# Nanobody variants against a Pseudomonadota metal-binding protein

The target was a metal-binding protein from Pseudomonadota.

Target sequence: MSRQWTLLGADGQPFLSDRPGSLGGHRRSHIYGRLDCPVALRLIAKGHDLRRNRVFFLDEVSACAAGYRPCARCLPEAYKRWKADLGDMD

Starting nanobody, numbered sequentially along the chain: QVQLVESGGGLVQAGGSLRLSCAASGSTKGINGMGWYRQAPGKERELVAAIIRYYPSTYYADSVKGRFTISRDNAKNTVYLQMNSLKPEDTAVYYCAARKAGSPSKYWGQGTQVTVSS

Modelled complex:
Amino acid sequence: MSRQWTLLGADGQPFLSDRPGSLGGHRRSHIYGRLDCPVALRLIAKGHDLRRNRVFFLDEVSACAAGYRPCARCLPEAYKRWKADLGDMD
Amino acid sequence: QVQLVESGGGLVQAGGSLRLSCAASGSTKGINGMGWYRQAPGKERELVAAIIRYYPSTYYADSVKGRFTISRDNAKNTVYLQMNSLKPEDTAVYYCAARKAGSPSKYWGQGTQVTVSS
């Protein structure tokens, strides 16, 4: 029996995948980041909201299409692009 | 407050091509993602392609990869969907969608019919 993972798709809907997620996300803040992000791991160790609201994405384009923005700590280059784009909208 | 206007749908034979356009107007400040969904009769609406202003790669559903190309004109808040090698399975109403930064909600167009005959 092959293992499956529940991931969040680019449309923001859950689906069953034969591959694990490469990125993690927080359903309430709409922030995505590396699985080993120290901010995320600390919040998970504290136990409560992120653990219950953690989602996983196959790749960055799926996370972005689902409306999540990159974590400034663990994805600083992606965050710079996101932040610069936010300023250009003014 | 945001209005999305689709155009370019129609009837085409299998193997043919169509180009859809979606222009955003109104309060367009803050739109950082646009894309195309489609809904066939009796099926749920599915995301086909999406383009994100701050991310260099585009999203495509597996069923359209290599056949469809999404592009954008940032100055006009307009996205295009070039649909090549059309199949009867691509028959659906195609809806343009847009998302503002910091919001989970999407704005929707009224849809344009694409019909692919064999």

All structures and outcomes described here were computed, and none was measured in an experiment.

## CDR2 and its neighbouring loops

The first variant combined Y54F, Y55S and P104Y and was predicted to impair binding severely. In the starting design, binder Tyr54 lay against target Cys64, Trp82 and Asp85 and hydrogen-bonded to the Tyr68 backbone. Binder Tyr55 covered target Glu60, Val61 and Cys64, while binder Pro104 touched target His30. The variant could not be placed reliably, so the loss could not be traced to any one mutation. The starting design remained the parent.

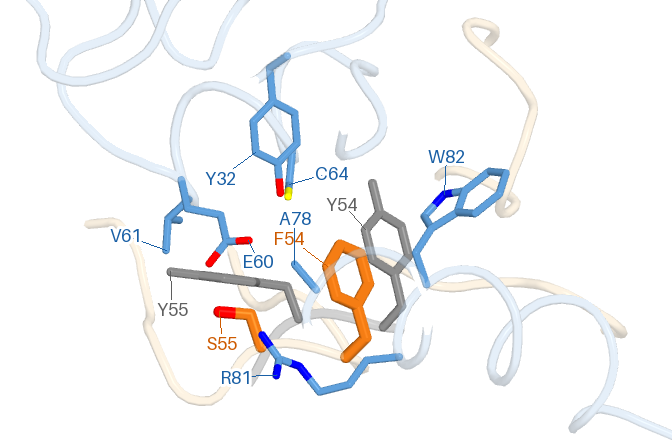
Y54F and Y55S near target Glu60, Cys64 and Trp82, with old side chains in gray, new ones in orange and target residues in blue. Dashes in these pictures mark polar contacts in a single prediction; the text counts only contacts that most of the models share.

K29R, G33A, Y54F and A101V together had a positive predicted effect. Binder Ala33 reached target Cys64 and Ala65, where glycine had made no stable contact, and binder Val101 met target Arg69 and Trp82. Binder Phe54 gave up the tyrosine's hydrogen bond but added target Pro70 and Arg81. Binder position 29 traded its salt bridge to target Asp90 for contact with Leu86. The nanobody also shifted, and its Asn32 formed hydrogen bonds to target Trp82 and the Tyr68 backbone. Added nonpolar packing may explain the gain, though no mutation was isolated. This variant became the parent.

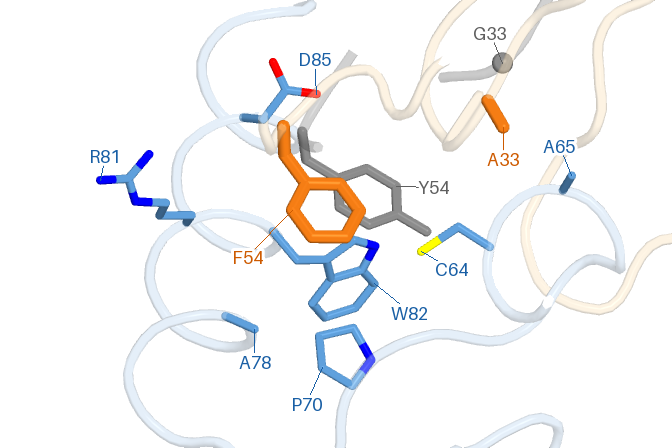
Y54F and G33A beside target Cys64, Ala65, Pro70 and Trp82.

For N32Y, I52L, T58M and Y59F, the predicted effect was strongly negative. No dependable arrangement of the complex emerged. In the parent, binder Ile52 rested on target Glu60, Val61 and Cys64, binder Tyr59 on target Ala10 and Val61, and binder Thr58 only grazed that valine. Replacing the binder's hydrogen-bonded Asn32 with a large ring may have crowded the interface, but the other mutations could also have contributed. The parent was kept.

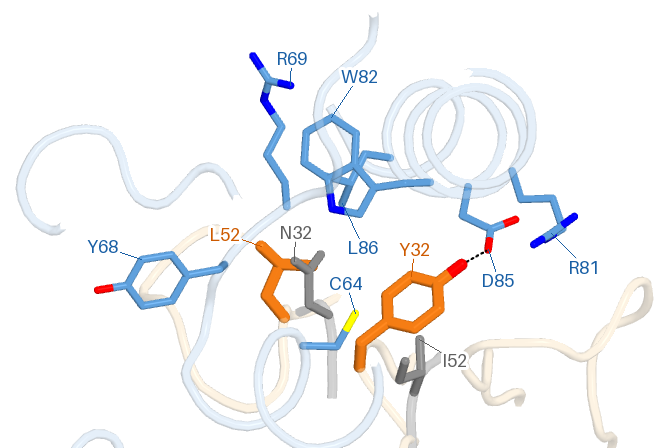
N32Y and I52L with target Cys64, Tyr68 and Trp82.

A variant carrying G30R, Y55K, S57A and T58N was predicted to impair binding greatly and was dropped. Its position on the target was uncertain. Binder Gly30, Ser57 and Thr58 had made only marginal contact, whereas Tyr55 had leaned on target Glu60 and Arg81. Lysine might have been repelled by that arginine despite the nearby glutamate, and losing glycine might have strained CDR1, but neither idea could be checked.

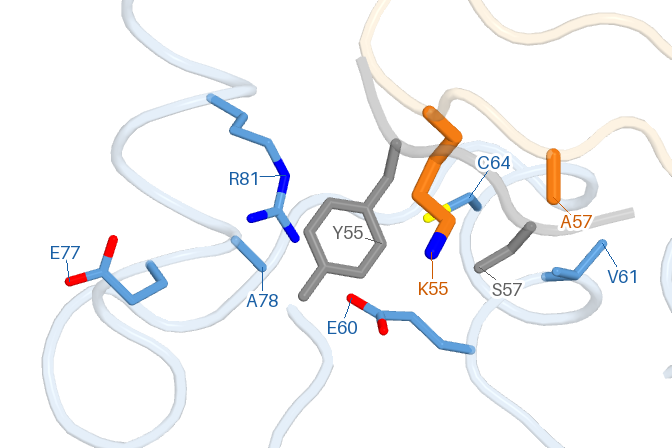
Y55K and S57A near target Glu60, Val61 and Arg81.

R53K, F54M and K106R had a large negative predicted effect, leaving the parent unchanged. These chemically mild exchanges gave no trustworthy model of the complex. Binder Arg53 had formed a salt bridge with target Asp85, and binder Lys106 a hydrogen bond to the target's Asp11 backbone. Binder Phe54 had sat among target Cys64, Pro70, Arg81, Trp82 and Asp85, where flexible methionine may have been a poor substitute for a flat ring.

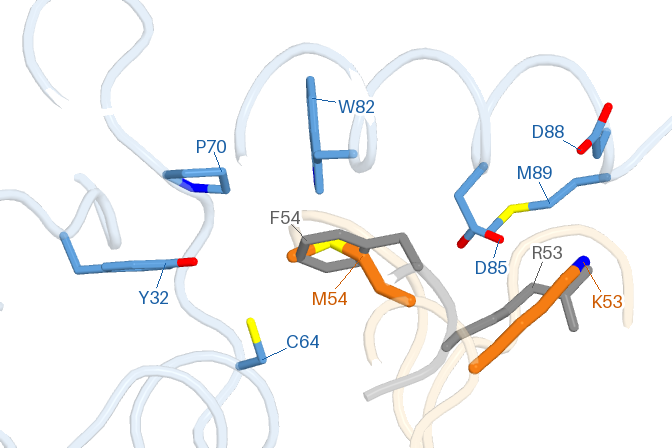
F54M and R53K with target Pro70, Trp82, Asp85 and Met89.

## CDR1 and CDR2 against the target helices

N32I alone, in CDR1, was predicted to improve binding. The asparagine's hydrogen bonds to target Tyr68 and Trp82 disappeared. Isoleucine kept the contact with target Cys64 and packed against Arg69 and Trp82, while binder Arg99 gained contact with target Gly67. Burying a polar amide costs it its interactions with water, so a compact hydrophobic side chain plausibly suited this site better even without hydrogen bonds. N32I was carried forward.

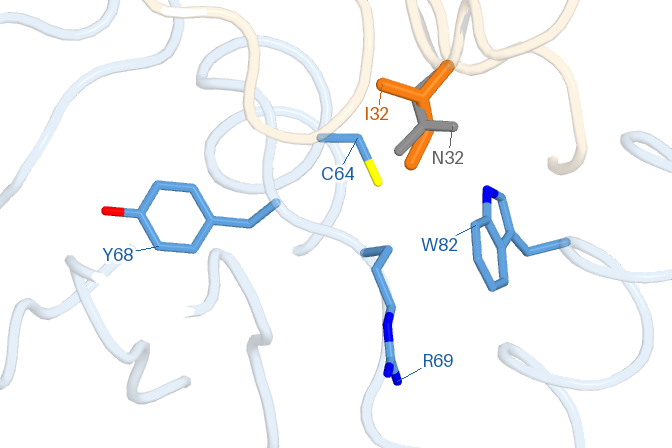
N32I among target Cys64, Tyr68, Arg69 and Trp82.

The predicted effect of T28I, I52V and Y55S was positive, and all three entered the parent. Binder Ile28 settled against target Met89, which threonine had only brushed. The smaller binder Val52 kept target Val61 and Cys64 but released Glu60. That glutamate now accepted hydrogen bonds from binder Ser55 and Ser57 and touched binder Phe54. Trimming CDR2 may have let small hydroxyl groups approach the carboxylate. Y54F and Y55S were now both in the parent, suggesting that the first variant had suffered from P104Y or from its different sequence background.

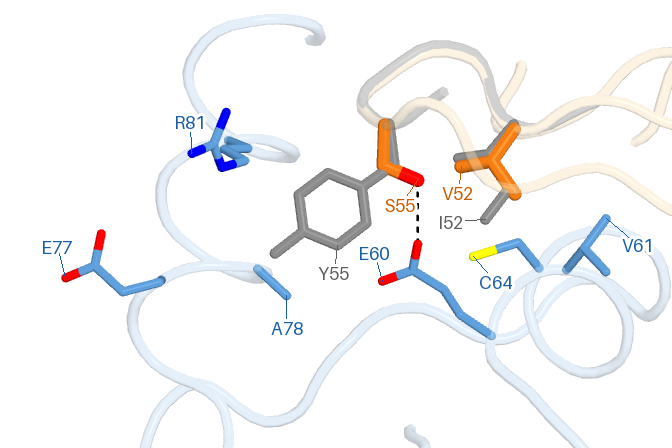
I52V and Y55S beside target Glu60, Val61 and Cys64.

On its own, R53Y in CDR2 was predicted to impair binding. Tyrosine still lay against target Asp85 and Met89 but could not form the salt bridge with Asp85. Elsewhere, binder Arg99 lost target Ala65, and binder Lys106 lost its hydrogen bond to the target's Asp11 backbone. Packing alone apparently did not replace a positive charge opposite the aspartate, and Arg53 was retained.

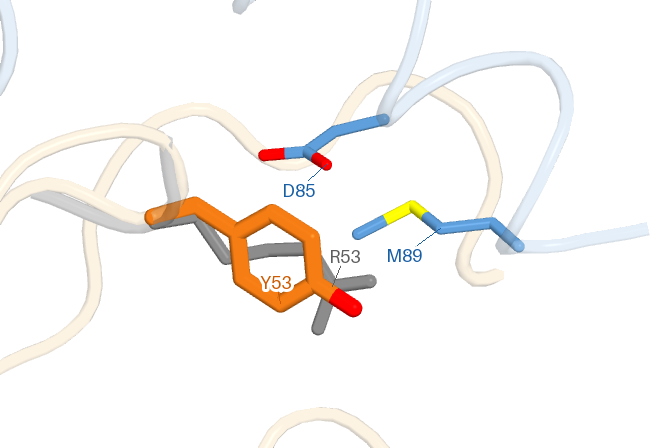
R53Y facing target Asp85 and Met89.

Combining A33V, R53K, S55L and G102Y gave a strongly negative predicted effect, and none was kept. Binder Val33 lost target Cys64, and binder Lys53 touched target Asp85 without a salt bridge despite its charge. Binder Leu55 replaced the hydrogen bond to target Glu60 with packing on Glu60, Val61 and Cys64. Binder Tyr102 reached target Trp82 but lacked glycine's backbone hydrogen bond to target Gly67. The nanobody moved, and its Ile28, Arg29 and Ile32 each lost contacts. The added bulk may have displaced it from a closer fit.

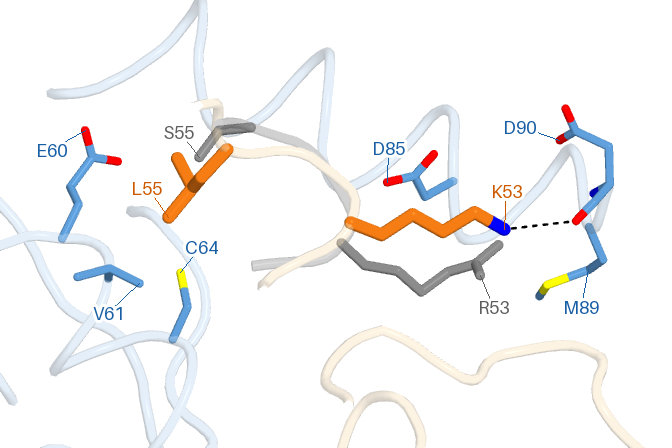
R53K and S55L with target Glu60, Val61, Asp85 and Met89.

V52W, R53N, K100Y and K106N were together predicted to impair binding severely, so the parent stood. The new contacts could not be assigned with confidence. Tryptophan may have been too large for the place binder Val52 occupied against target Val61 and Cys64. The asparagines also removed the charged side chains that had reached target Asp85 and the Asp11 backbone. Binder Lys100 had scarcely met target Gly67.

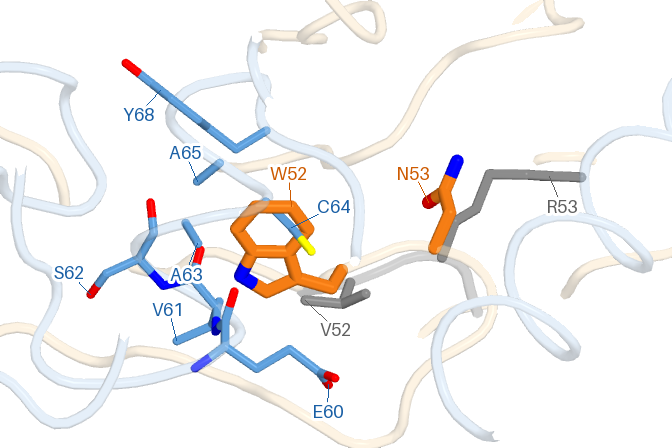
V52W and R53N, laid onto the parent's pose, near target Glu60, Val61 and Cys64.

## CDR3 and the centre of the interface

The single CDR3 mutation R99Y had a negative predicted effect and was not kept. Arginine had run along target Ala65, Ala66 and Gly67 and hydrogen-bonded to the Ala66 backbone, whereas tyrosine touched only Ala65. CDR1 contacts also changed: binder Ile28 moved from target Met89 to Leu86, binder Gly30 gained a backbone hydrogen bond to that leucine, and binder Arg29 lost a salt bridge it had by then formed with target Asp90. Arginine's reach and hydrogen-bond donors probably suited this stretch of target backbone better than a rigid ring.

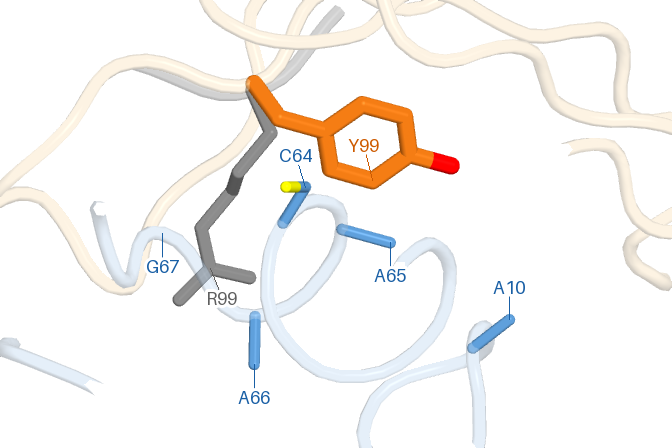
R99Y beside target Ala65, Ala66 and Gly67.

With A33M, F54Y and V101W, binding was predicted to be greatly impaired. Binder Met33 kept alanine's partners. Binder Tyr54 hydrogen-bonded to target Tyr32 but lost Glu60, Cys64, Ala78 and Asp85. Binder Trp101 added packing on target His30 and Tyr68 and a hydrogen bond to the His30 backbone, while the binder's framework residues Tyr37 and Leu47 lost target Asp11. The new interactions may have come at the expense of the existing fit, although the contacts did not clearly explain so large a loss. The parent was retained.

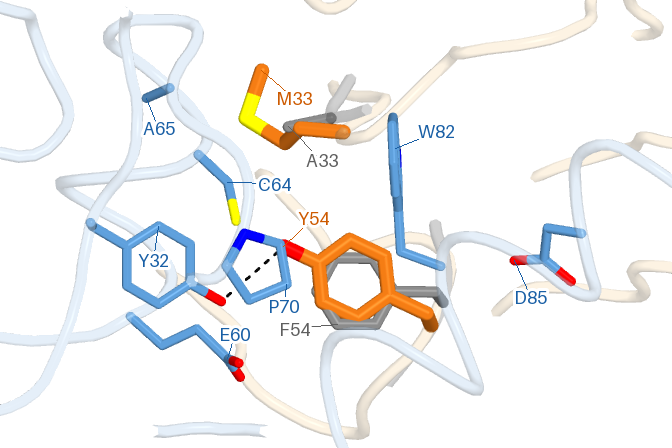
F54Y and A33M with target Tyr32, Cys64, Ala65 and Trp82.

The set R29Y, F54G, R99D and G102T had a large negative predicted effect and was discarded. No reliable binding geometry was found. The mutations removed binder Arg29's charge opposite target Asp90 and the whole ring of binder Phe54. They also put an acid where binder Arg99 had donated a hydrogen bond, and replaced the glycine paired with target Gly67. Any of these could have mattered.

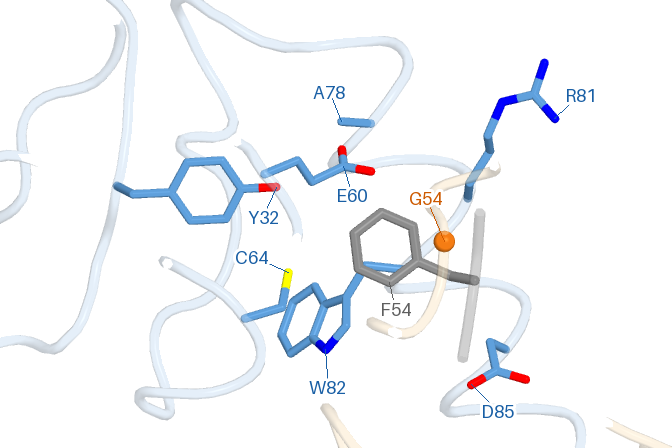
F54G, laid onto the parent's pose, among target Cys64, Ala78, Arg81 and Trp82.

S57N in CDR2 was predicted to leave binding about the same. Asparagine preserved the hydrogen bond to target Glu60 but lost serine's packing against Glu60 and Val61. This suggested that the packing mattered little and that either small polar residue could serve. The parent kept Ser57.

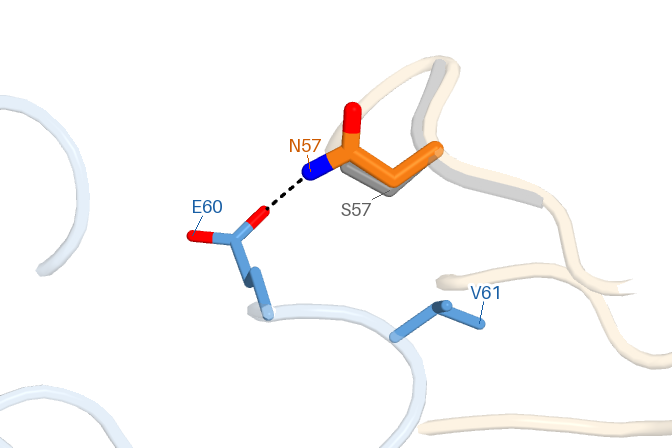
S57N next to target Glu60 and Val61.

I28L, A33G and R99L were predicted to impair binding sharply and were not adopted. Binder Leu28 no longer held target Met89, and binder Gly33 lacked the methyl group that had touched target Cys64 and Ala65. Binder Leu99, like tyrosine before it, reached only target Ala65 and made no hydrogen bond. The binder's Tyr37, Arg53 and Phe54 also lost contacts, so the decline probably reflected losses spread across the interface.

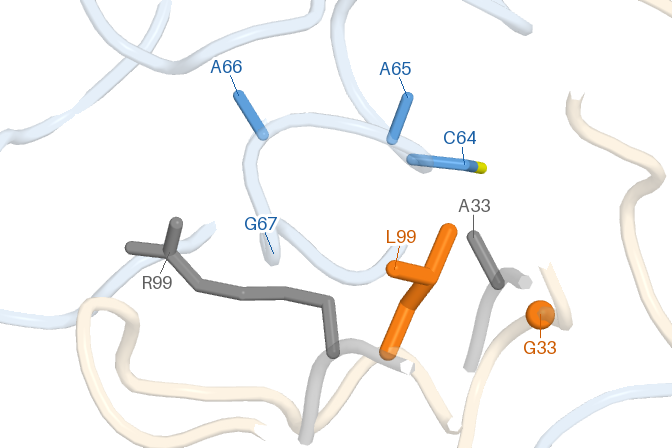
R99L and A33G along target Cys64, Ala65, Ala66 and Gly67.

For I32V, F54I, Y59D and G102N, the predicted effect was strongly negative, and the parent stayed. The modelled complex was too uncertain to interpret. Smaller side chains at binder positions 32 and 54 may have left gaps around target Cys64 and Trp82, and binder Asp59 introduced a charge where tyrosine had covered the target's nonpolar Ala10 and Val61. G102N might also have disturbed the backbone pairing with target Gly67.

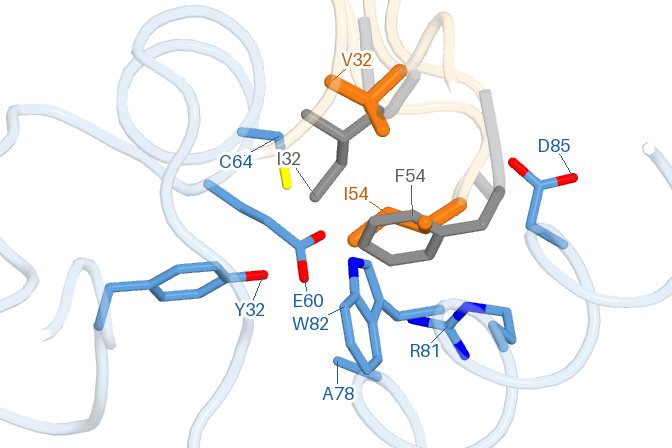
F54I and I32V near target Cys64, Arg81 and Trp82.

## The whole interface

The best design carried T28I, K29R, N32I, G33A, I52V, Y54F, Y55S and A101V. It was predicted to bind far better than the starting nanobody, and its interface was modelled with confidence.

Final sequence: QVQLVESGGGLVQAGGSLRLSCAASGSIRGIIAMGWYRQAPGKERELVAAIVRFSPSTYYADSVKGRFTISRDNAKNTVYLQMNSLKPEDTAVYYCAARKVGSPSKYWGQGTQVTVSS

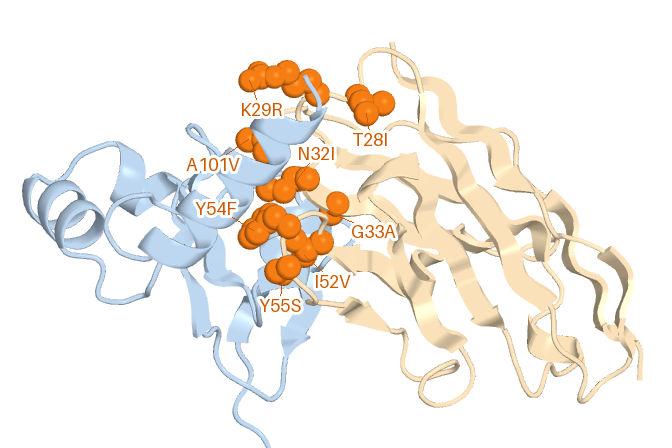
The final complex, with the target in pale blue, the binder in pale orange and side chains that differ from the start as orange spheres.

The predictions favored a closely fitted hydrophobic centre around target Cys64 and Trp82, supplied by binder Phe54, Ile32, Ala33, Val52 and Val101, with Ile28 reaching target Met89. Of these, only Ile32 was tested alone.

Around that centre, they favored specific polar partners. Single mutations supported binder Arg53 opposite target Asp85 and binder Arg99 along the target's Ala66 backbone. Small hydrogen-bond donors at binder positions 55 and 57 appeared to suit target Glu60, with serine or asparagine acceptable at 57. The best design also paired binder Arg29 with target Asp90, binder Tyr59 with target Ala10 and Val61, and binder Gly102 and Lys106 with the target backbone.

The predictions disfavored exchanging binder Arg53 or Arg99 for tyrosine. Less directly, combined mutations argued against removing the ring at binder position 54, adding bulk at 33 or 52, and replacing Gly102. Overall, they favored compact nonpolar side chains that filled the centre while leaving the surrounding salt bridges and hydrogen bonds within reach.